# Fitting a nanobody to an Acinetobacter helix-turn-helix regulator

How can a binder cover greasy side chains while satisfying the charges and backbone groups around them? This site on an Acinetobacter helix-turn-helix transcriptional regulator poses that problem, mixing proline, isoleucine and leucine with acidic and basic residues. All structures and outcomes here come from computation, not experiment.

Target, possibly a single domain: MGVMHKFDIDPRISPKQFMELLGCKTTCFYGKIKRGEIKKPYYDGKKITYWHASYVKEIVEKNKLLLCTRQI

Starting nanobody: EVQLVESGGGQVETGGSLRLSCQASGSTESIFLEAWFRQRPGKEREFVATILSRSGSTTYGSSVKGRFTISRDNAKSTVYLQMNSLKPEDTAVYYCYALYYDGTSWGQGTQVTVSS

Predicted starting complex, target first:
């Protein structure tokens, strides 16, 4: 049940895609990374950063009620 | 409960082009994203490209960026992979993938063979 990460194939999500899914602009998004609310990305080569789709979906679902543009 | 059917695979010479299609059916409104993966002979399945369902924004693996384009026709619930400047190293079974609210689905795969 919980030991599927080794055998799971996960699509890659770019920073732009992640921001769109969260409804979060650049300042808000990178603030979340700085505060540890979103983990640091992986790299593909020297310039391409990404997160795994399963992780992104989890974060987006947890943040449904809270957008960075709102105070509380 | 999303079904995916790939088509468009075949044989092409180095430098050529192919376009793959992936038609989704079932609870397609629940799709979060769609993607292409490929499995080269003797290798593990690897990421090729992602497209987000709502925004249509895309990202690519480094080995295909600039040569492959993922796109979607919303009216037909179909995702495409346009493959240009093909190399023998692109020879693989290409798989369509969907992530949706309650799970994931894979297509059956379509063979692409790039000859010298």
């Amino acid at each position: 049940m919980g030991v599927m990460h080794k055998f799971d194939i996960d699509p890659r999500i770019s920073p732009k895609q992640f921001m769109e899914l969260l409804g979060c602009k650049t300042t808000c998004f990178y603030g979340k990374i700085k505060r540890g609310e979103i983990k640091k990305p992986y790299y593909d080569g020297k310039k391409i950063t990404y997160w795994h789709a399963s992780y992104v979906k989890e974060i987006v679902e947890k943040n449904k009620l809270l957008l960075c543009t709102r105070q509380i | 409960e999303v079904q995916l059917v790939e088509s468009g695979g075949g044989q092409v010479e180095t430098g050529g082009s192919l376009r793959l299609s992936c038609q989704a059916s079932g609870s397609t409104e629940s799709i979060f994203l769609e993607a292409w993966f490929r499995q080269r002979p003797g290798k593990e399945r690897e990421f090729v490209a992602t497209i987000l369902s709502r925004s249509g924004s895309t990202t690519y693996g480094s080995s295909v960026k600039g040569r492959f384009t993922i796109s979607r026709d919303n009216a037909k619930s179909t995702v495409y992979l346009q493959m240009n400047s093909l190399k023998p190293e692109d020879t693989a079974v290409y798989y369509c993938y969907a992530l949706y609210y309650d799970g994931t689905s894979w297509g059956q795969g379509t063979q692409v063979t790039v000859s010298s």

Numbering runs sequentially along each chain rather than following an antibody scheme. Each variant is built on and compared with the working design, the best so far. Swapped residues always belong to the binder.

## Variant 1

Q: In CDR2, Leu52 rests on target Gln17 and Leu21, and Ser55 hydrogen-bonds to Glu20. What follows from Leu52 to Tyr with Ser55 to Lys?

A: Predicted binding is greatly reduced. No reliable complex emerges. Tyrosine may crowd the target helix, though either swap could be responsible.

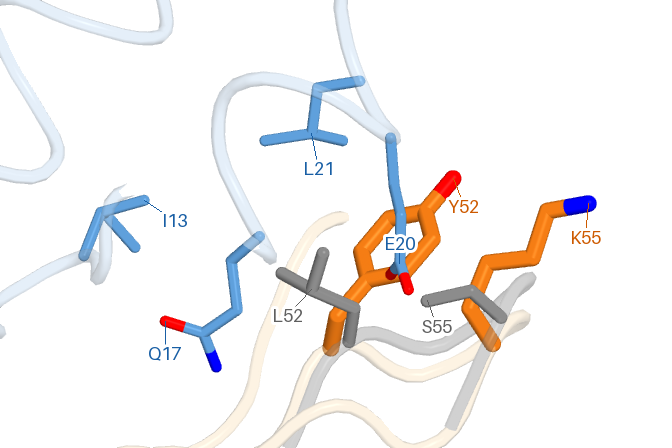
Leu52 to Tyr and Ser55 to Lys near target Gln17, Glu20 and Leu21, with old side chains gray, new ones orange and target residues blue. Each close-up shows one of several predicted models, with close polar atoms joined by dashes; the text counts only contacts that most of the models share.

## Variant 2

Q: In CDR3, Tyr101 hydrogen-bonds through its backbone to target Lys57, while Thr104 has no lasting partner. How do Tyr101 to Lys and Thr104 to Lys fare?

A: The pair is predicted to be advantageous and joins the working design. The backbone bond persists and Lys104 finds no regular partner, so contacts leave the gain unexplained.

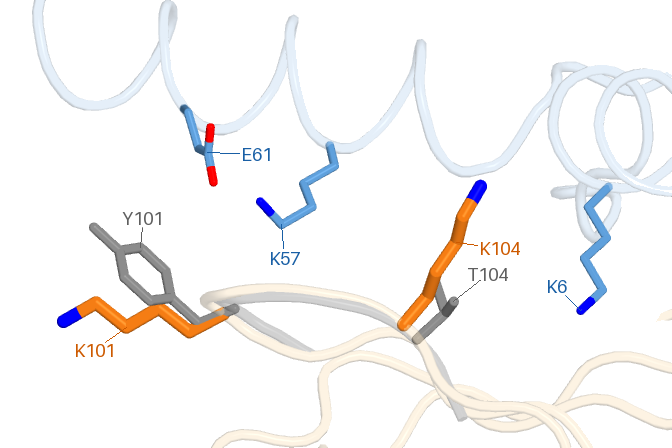
Tyr101 to Lys and Thr104 to Lys with target Lys6, Lys57 and Glu61.

## Variant 3

Q: CDR2's Thr50 hydrogen-bonds to the backbone of target Arg12. What does Thr50 to Arg do?

A: It is predicted to be severely damaging. The nanobody has no dependable placement, probably because a long, charged side chain fits badly so near the target backbone.

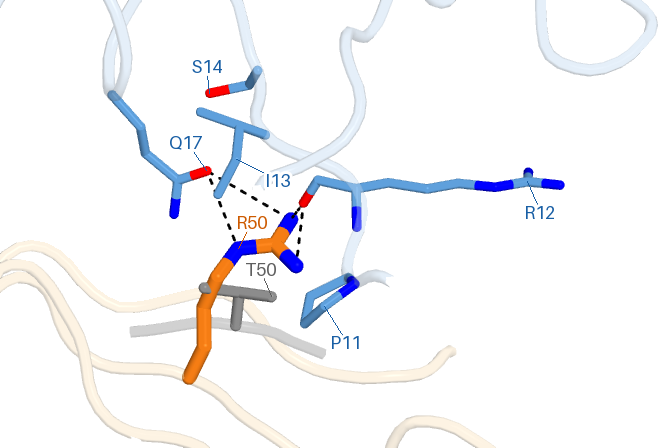
Thr50 to Arg beside target Pro11, Arg12 and Ile13.

## Variant 4

Q: CDR2's Ser57 touches target Gln17, bonds to it through the backbone, and hydrogen-bonds to Glu20. What about Ser57 to Thr?

A: Predicted binding is essentially unchanged, and serine stays. Threonine keeps both bonds and adds packing against Lys16 and Glu20, suggesting that the shared hydroxyl matters more than the extra methyl.

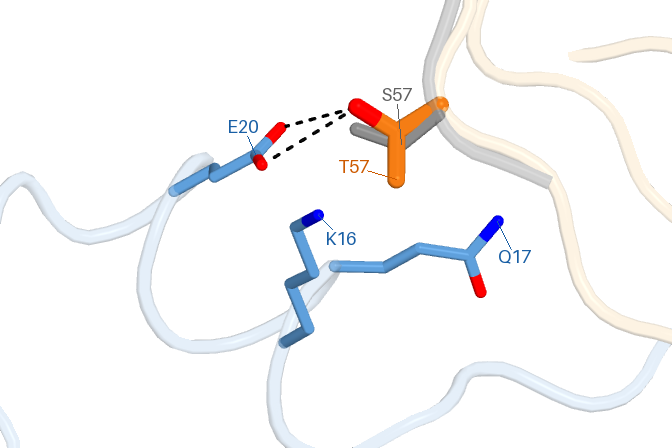
Ser57 to Thr with target Lys16, Gln17 and Glu20.

## Variant 5

Q: Ser55 bonds to target Glu20, and CDR3's Tyr100 grazes Lys57. What comes of Ser55 to Lys with Tyr100 to His?

A: The pair is predicted to be tolerated but is not adopted. Lys55 lies against Glu20 without a salt bridge, and His100 still grazes Lys57. Binder Leu33 gains contact with target Ile13, while binder Lys101 loses its backbone bond. Since Lys55 is acceptable here, Tyr52 becomes the likelier culprit in variant 1.

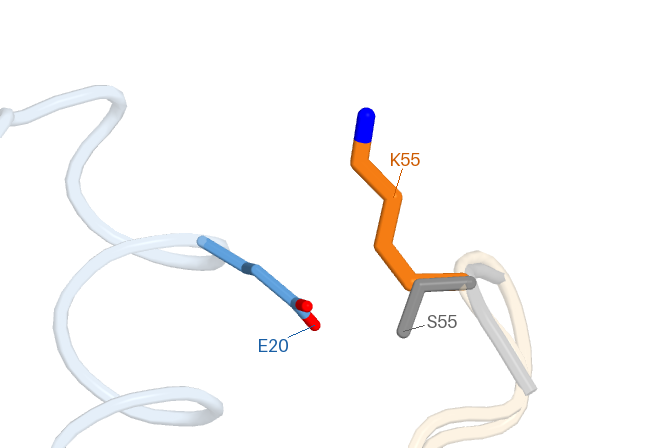
Ser55 to Lys beside target Glu20.

## Variant 6

Q: CDR1's Ala35 and CDR3's Tyr97 both sit against target Pro11. How do Ala35 to Arg and Tyr97 to Leu perform?

A: This is a much poorer predicted binder. Its position on the target is uncertain. Arginine may overfill the space around the proline, or leucine may cover it less well than a ring.

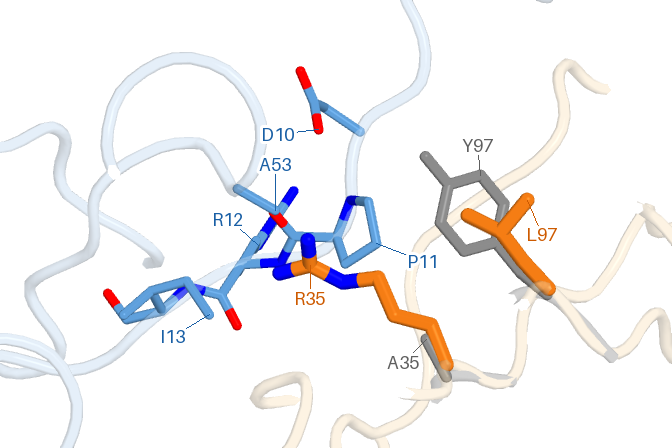
Ala35 to Arg and Tyr97 to Leu, overlaid on the earlier pose near target Asp10, Pro11 and Arg12.

## Variant 7

Q: Tyr97 contacts target Pro11, and Lys104 lacks a regular partner. What happens with Tyr97 to Trp and Lys104 to Tyr?

A: Predicted binding is sharply reduced. Yet Trp97 keeps Pro11, both new rings reach target Phe7, and Tyr104 hydrogen-bonds to Asp8. These added contacts do not explain the loss.

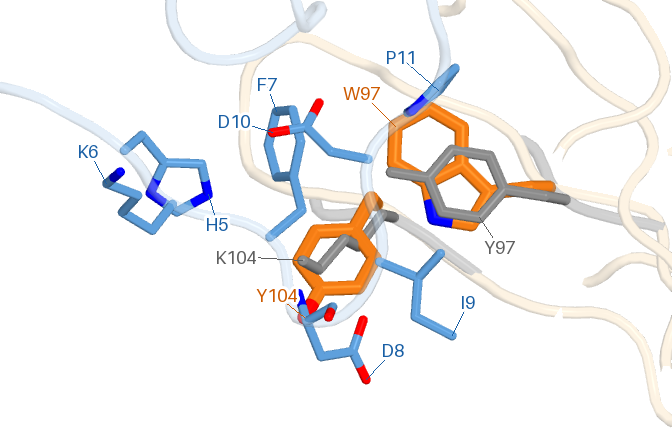
Tyr97 to Trp and Lys104 to Tyr with target Phe7, Asp8 and Pro11.

## Variant 8

Q: Thr50 bonds to target Arg12's backbone, and CDR2's Thr59 leans on Gln17. What is the effect of Thr50 to Trp with Thr59 to Trp?

A: The pair is predicted to be highly damaging. No convincing arrangement is found, plausibly because one or both bulky rings hold the surfaces apart.

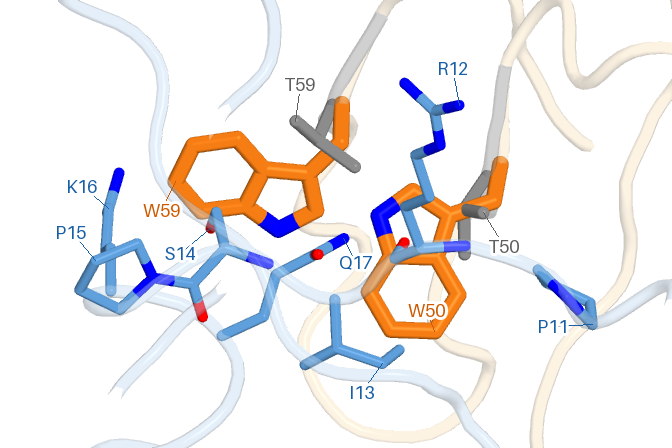
Thr50 to Trp and Thr59 to Trp, overlaid on the earlier pose near target Arg12, Ser14 and Gln17.

## Variant 9

Q: Thr50 and Ser55 hydrogen-bond to target Arg12's backbone and Glu20, respectively. Where do Thr50 to Asn and Ser55 to Asn lead?

A: The result is a poorer predicted binder. Both bonds survive, Asn50 adds one to Gln17, and binder Arg54 bonds to the backbones of Glu20 and Leu21. Binder Thr59, however, loses its packing on Gln17. Extra hydrogen bonds may not repay an altered fit.

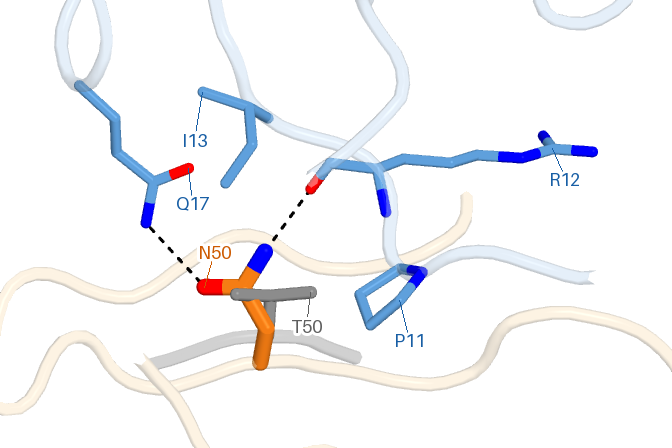
Thr50 to Asn with target Arg12, Ile13 and Gln17.

## Variant 10

Q: Ser55 offers its hydroxyl to target Glu20. What does Ser55 to Tyr bring?

A: Predicted binding is improved, and the working design takes the swap. Tyrosine lies against Glu20 and Leu21. Its ring probably covers nonpolar surface on this helix that serine cannot reach.

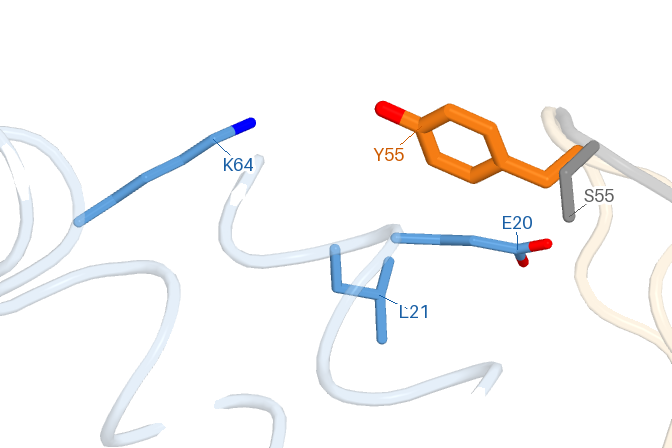
Ser55 to Tyr with target Glu20, Leu21 and Lys64.

## Variant 11

Q: Thr50 bonds to target Arg12's backbone, and Leu52 touches Gln17 and Leu21. How do Thr50 to His and Leu52 to Phe fare?

A: Together they make a far poorer predicted binder. His50 loses the backbone bond, and Phe52 trades Gln17 for Ile13. Despite some new contacts elsewhere, binder Phe32, Ala35 and Phe37 lose their packing on target Leu21, Pro11 and Asp10, respectively. The added bulk appears to shift the interface.

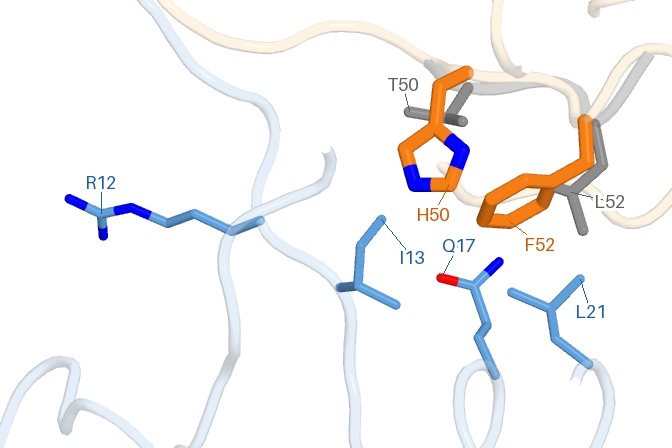
Thr50 to His and Leu52 to Phe near target Arg12, Ile13, Gln17 and Leu21, with the old binder overlaid on the new pose.

## Variant 12

Q: CDR1's Phe32 contacts target Leu21 and Lys57, and CDR3's Leu99 contacts Ala53 and Lys57. What follows from Phe32 to Leu with Leu99 to Met?

A: The swaps are predicted to be advantageous, and both enter the working design. Leu32 retains only Lys57 and Met99 only Ala53, while binder Tyr100 gains a backbone bond to Lys57. Slimmer side chains may let CDR3 settle against this helix, though neither swap can be credited alone.

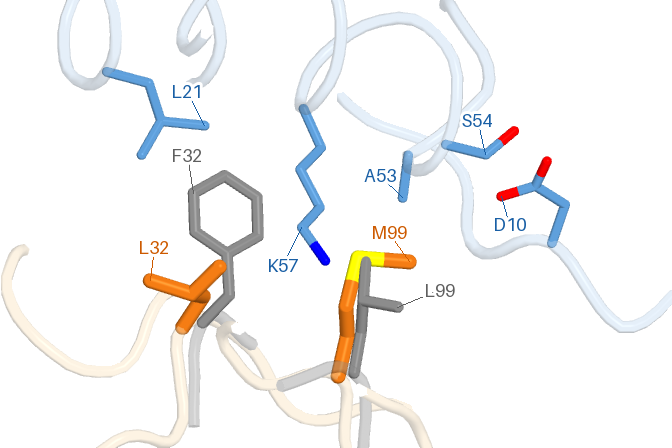
Phe32 to Leu and Leu99 to Met with target Leu21, Ala53 and Lys57.

## Variant 13

Q: Binder Ser57 bonds to target Gln17 and Glu20, and CDR3's Asp102 skims target Lys57. What about Ser57 to Asp with Asp102 to His?

A: Predicted binding is reduced. Asp57 forms a salt bridge with Lys16 but puts negative charge beside Glu20, and binder Tyr55 loses a hydrogen bond it has been making to Glu20's backbone. Repulsion may outweigh the bridge, although His102, still barely in contact, could contribute.

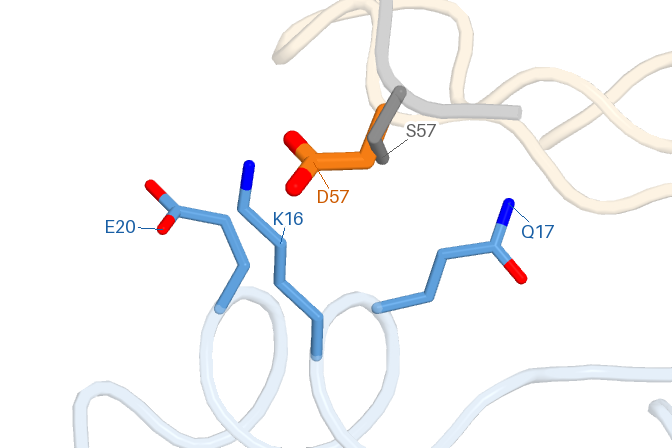
Ser57 to Asp with target Lys16, Gln17 and Glu20.

## Variant 14

Q: Tyr55 packs against target Glu20 and bonds to its backbone, while Tyr100's backbone bonds to Lys57. How do Tyr55 to Trp and Tyr100 to His perform?

A: They are predicted to be tolerated, leaving the working design as it is. Both bonds disappear, but Trp55 covers Glu20 and Leu21, consistent with ring packing being what counts there.

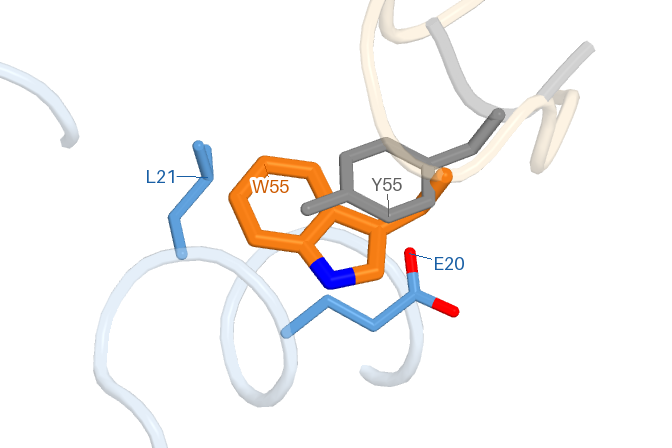
Tyr55 to Trp with target Glu20 and Leu21.

## Variant 15

Q: Tyr55 covers target Glu20, and Asp102 brushes Lys57. What results from Tyr55 to Ser with Asp102 to Glu?

A: This variant is a poorer predicted binder. Ser55 hydrogen-bonds to Glu20, while Glu102 remains peripheral. Given variant 10, losing the ring is the likely cause.

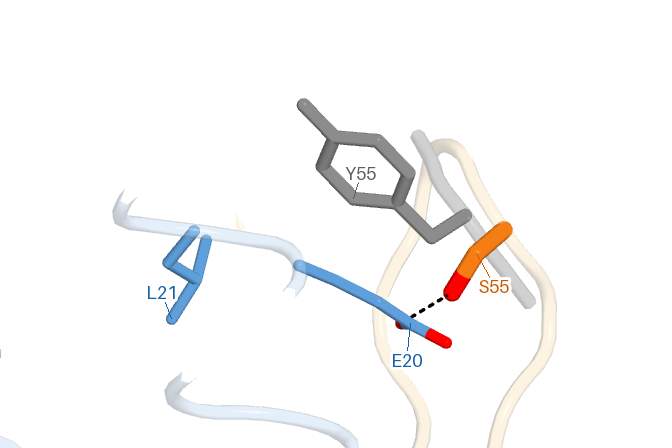
Tyr55 to Ser with target Glu20 and Leu21.

## Variant 16

Q: Ala35 meets target Pro11, and Tyr55 meets Glu20. What do Ala35 to Val and Tyr55 to Val do?

A: Predicted binding is drastically reduced. No trustworthy complex forms. Serine at 55 preserves a bound pose, so crowding by Val35 is a reasonable but untested explanation.

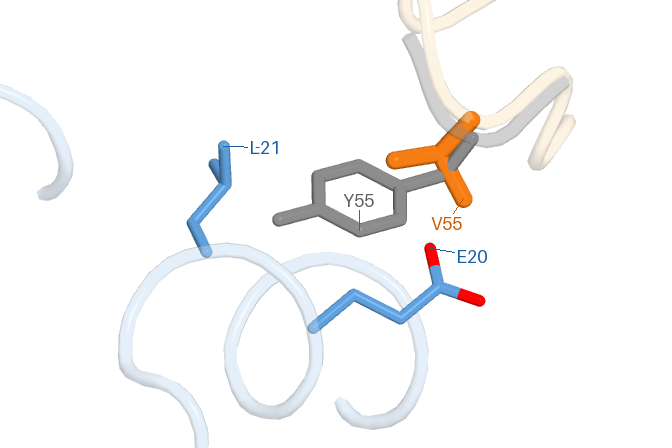
Tyr55 to Val, overlaid on the earlier pose near target Glu20 and Leu21.

## What the target wants

The best design is variant 12, a much better predicted binder than the start, with a confidently modelled interface. It carries Phe32 to Leu, Ser55 to Tyr, Leu99 to Met, Tyr101 to Lys and Thr104 to Lys.

Final nanobody: EVQLVESGGGQVETGGSLRLSCQASGSTESILLEAWFRQRPGKEREFVATILSRYGSTTYGSSVKGRFTISRDNAKSTVYLQMNSLKPEDTAVYYCYAMYKDGKSWGQGTQVTVSS

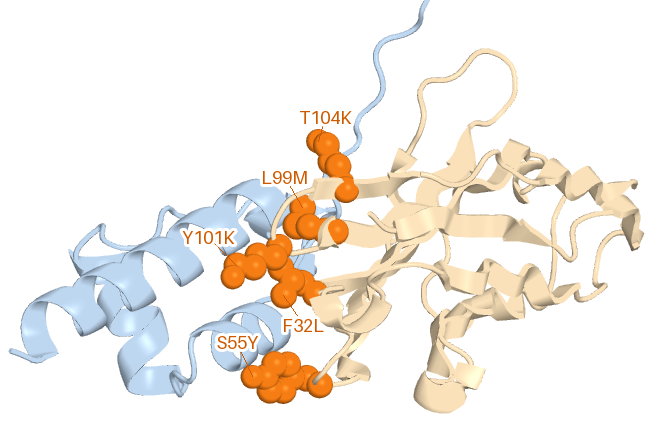
The final complex, with the target pale blue, the binder pale orange and side chains that differ from the start as orange spheres.

Around target Ile9 and Pro11, the predictions favor keeping the binder's small Ala35 and aromatic Tyr97, alongside the untested Leu33, Phe37, Phe47 and Trp106. Threonine at binder position 50 suits the backbone of target Arg12.

Along the target helix bearing Gln17, Glu20 and Leu21, they favor leucine at binder position 52, a small hydroxyl side chain at 57 and a large aromatic at 55. Near target Ala53 and Lys57, they favor the binder's Leu32 and Met99 together, with backbone bonds from positions 100 and 101. Lysines at 101 and 104 are favored as a pair.

The predictions argue against bulk at binder position 50 and, less directly, against enlarging 35 or 52, replacing Tyr97, or placing an acid at 57. Added contacts alone do not ensure better predicted binding.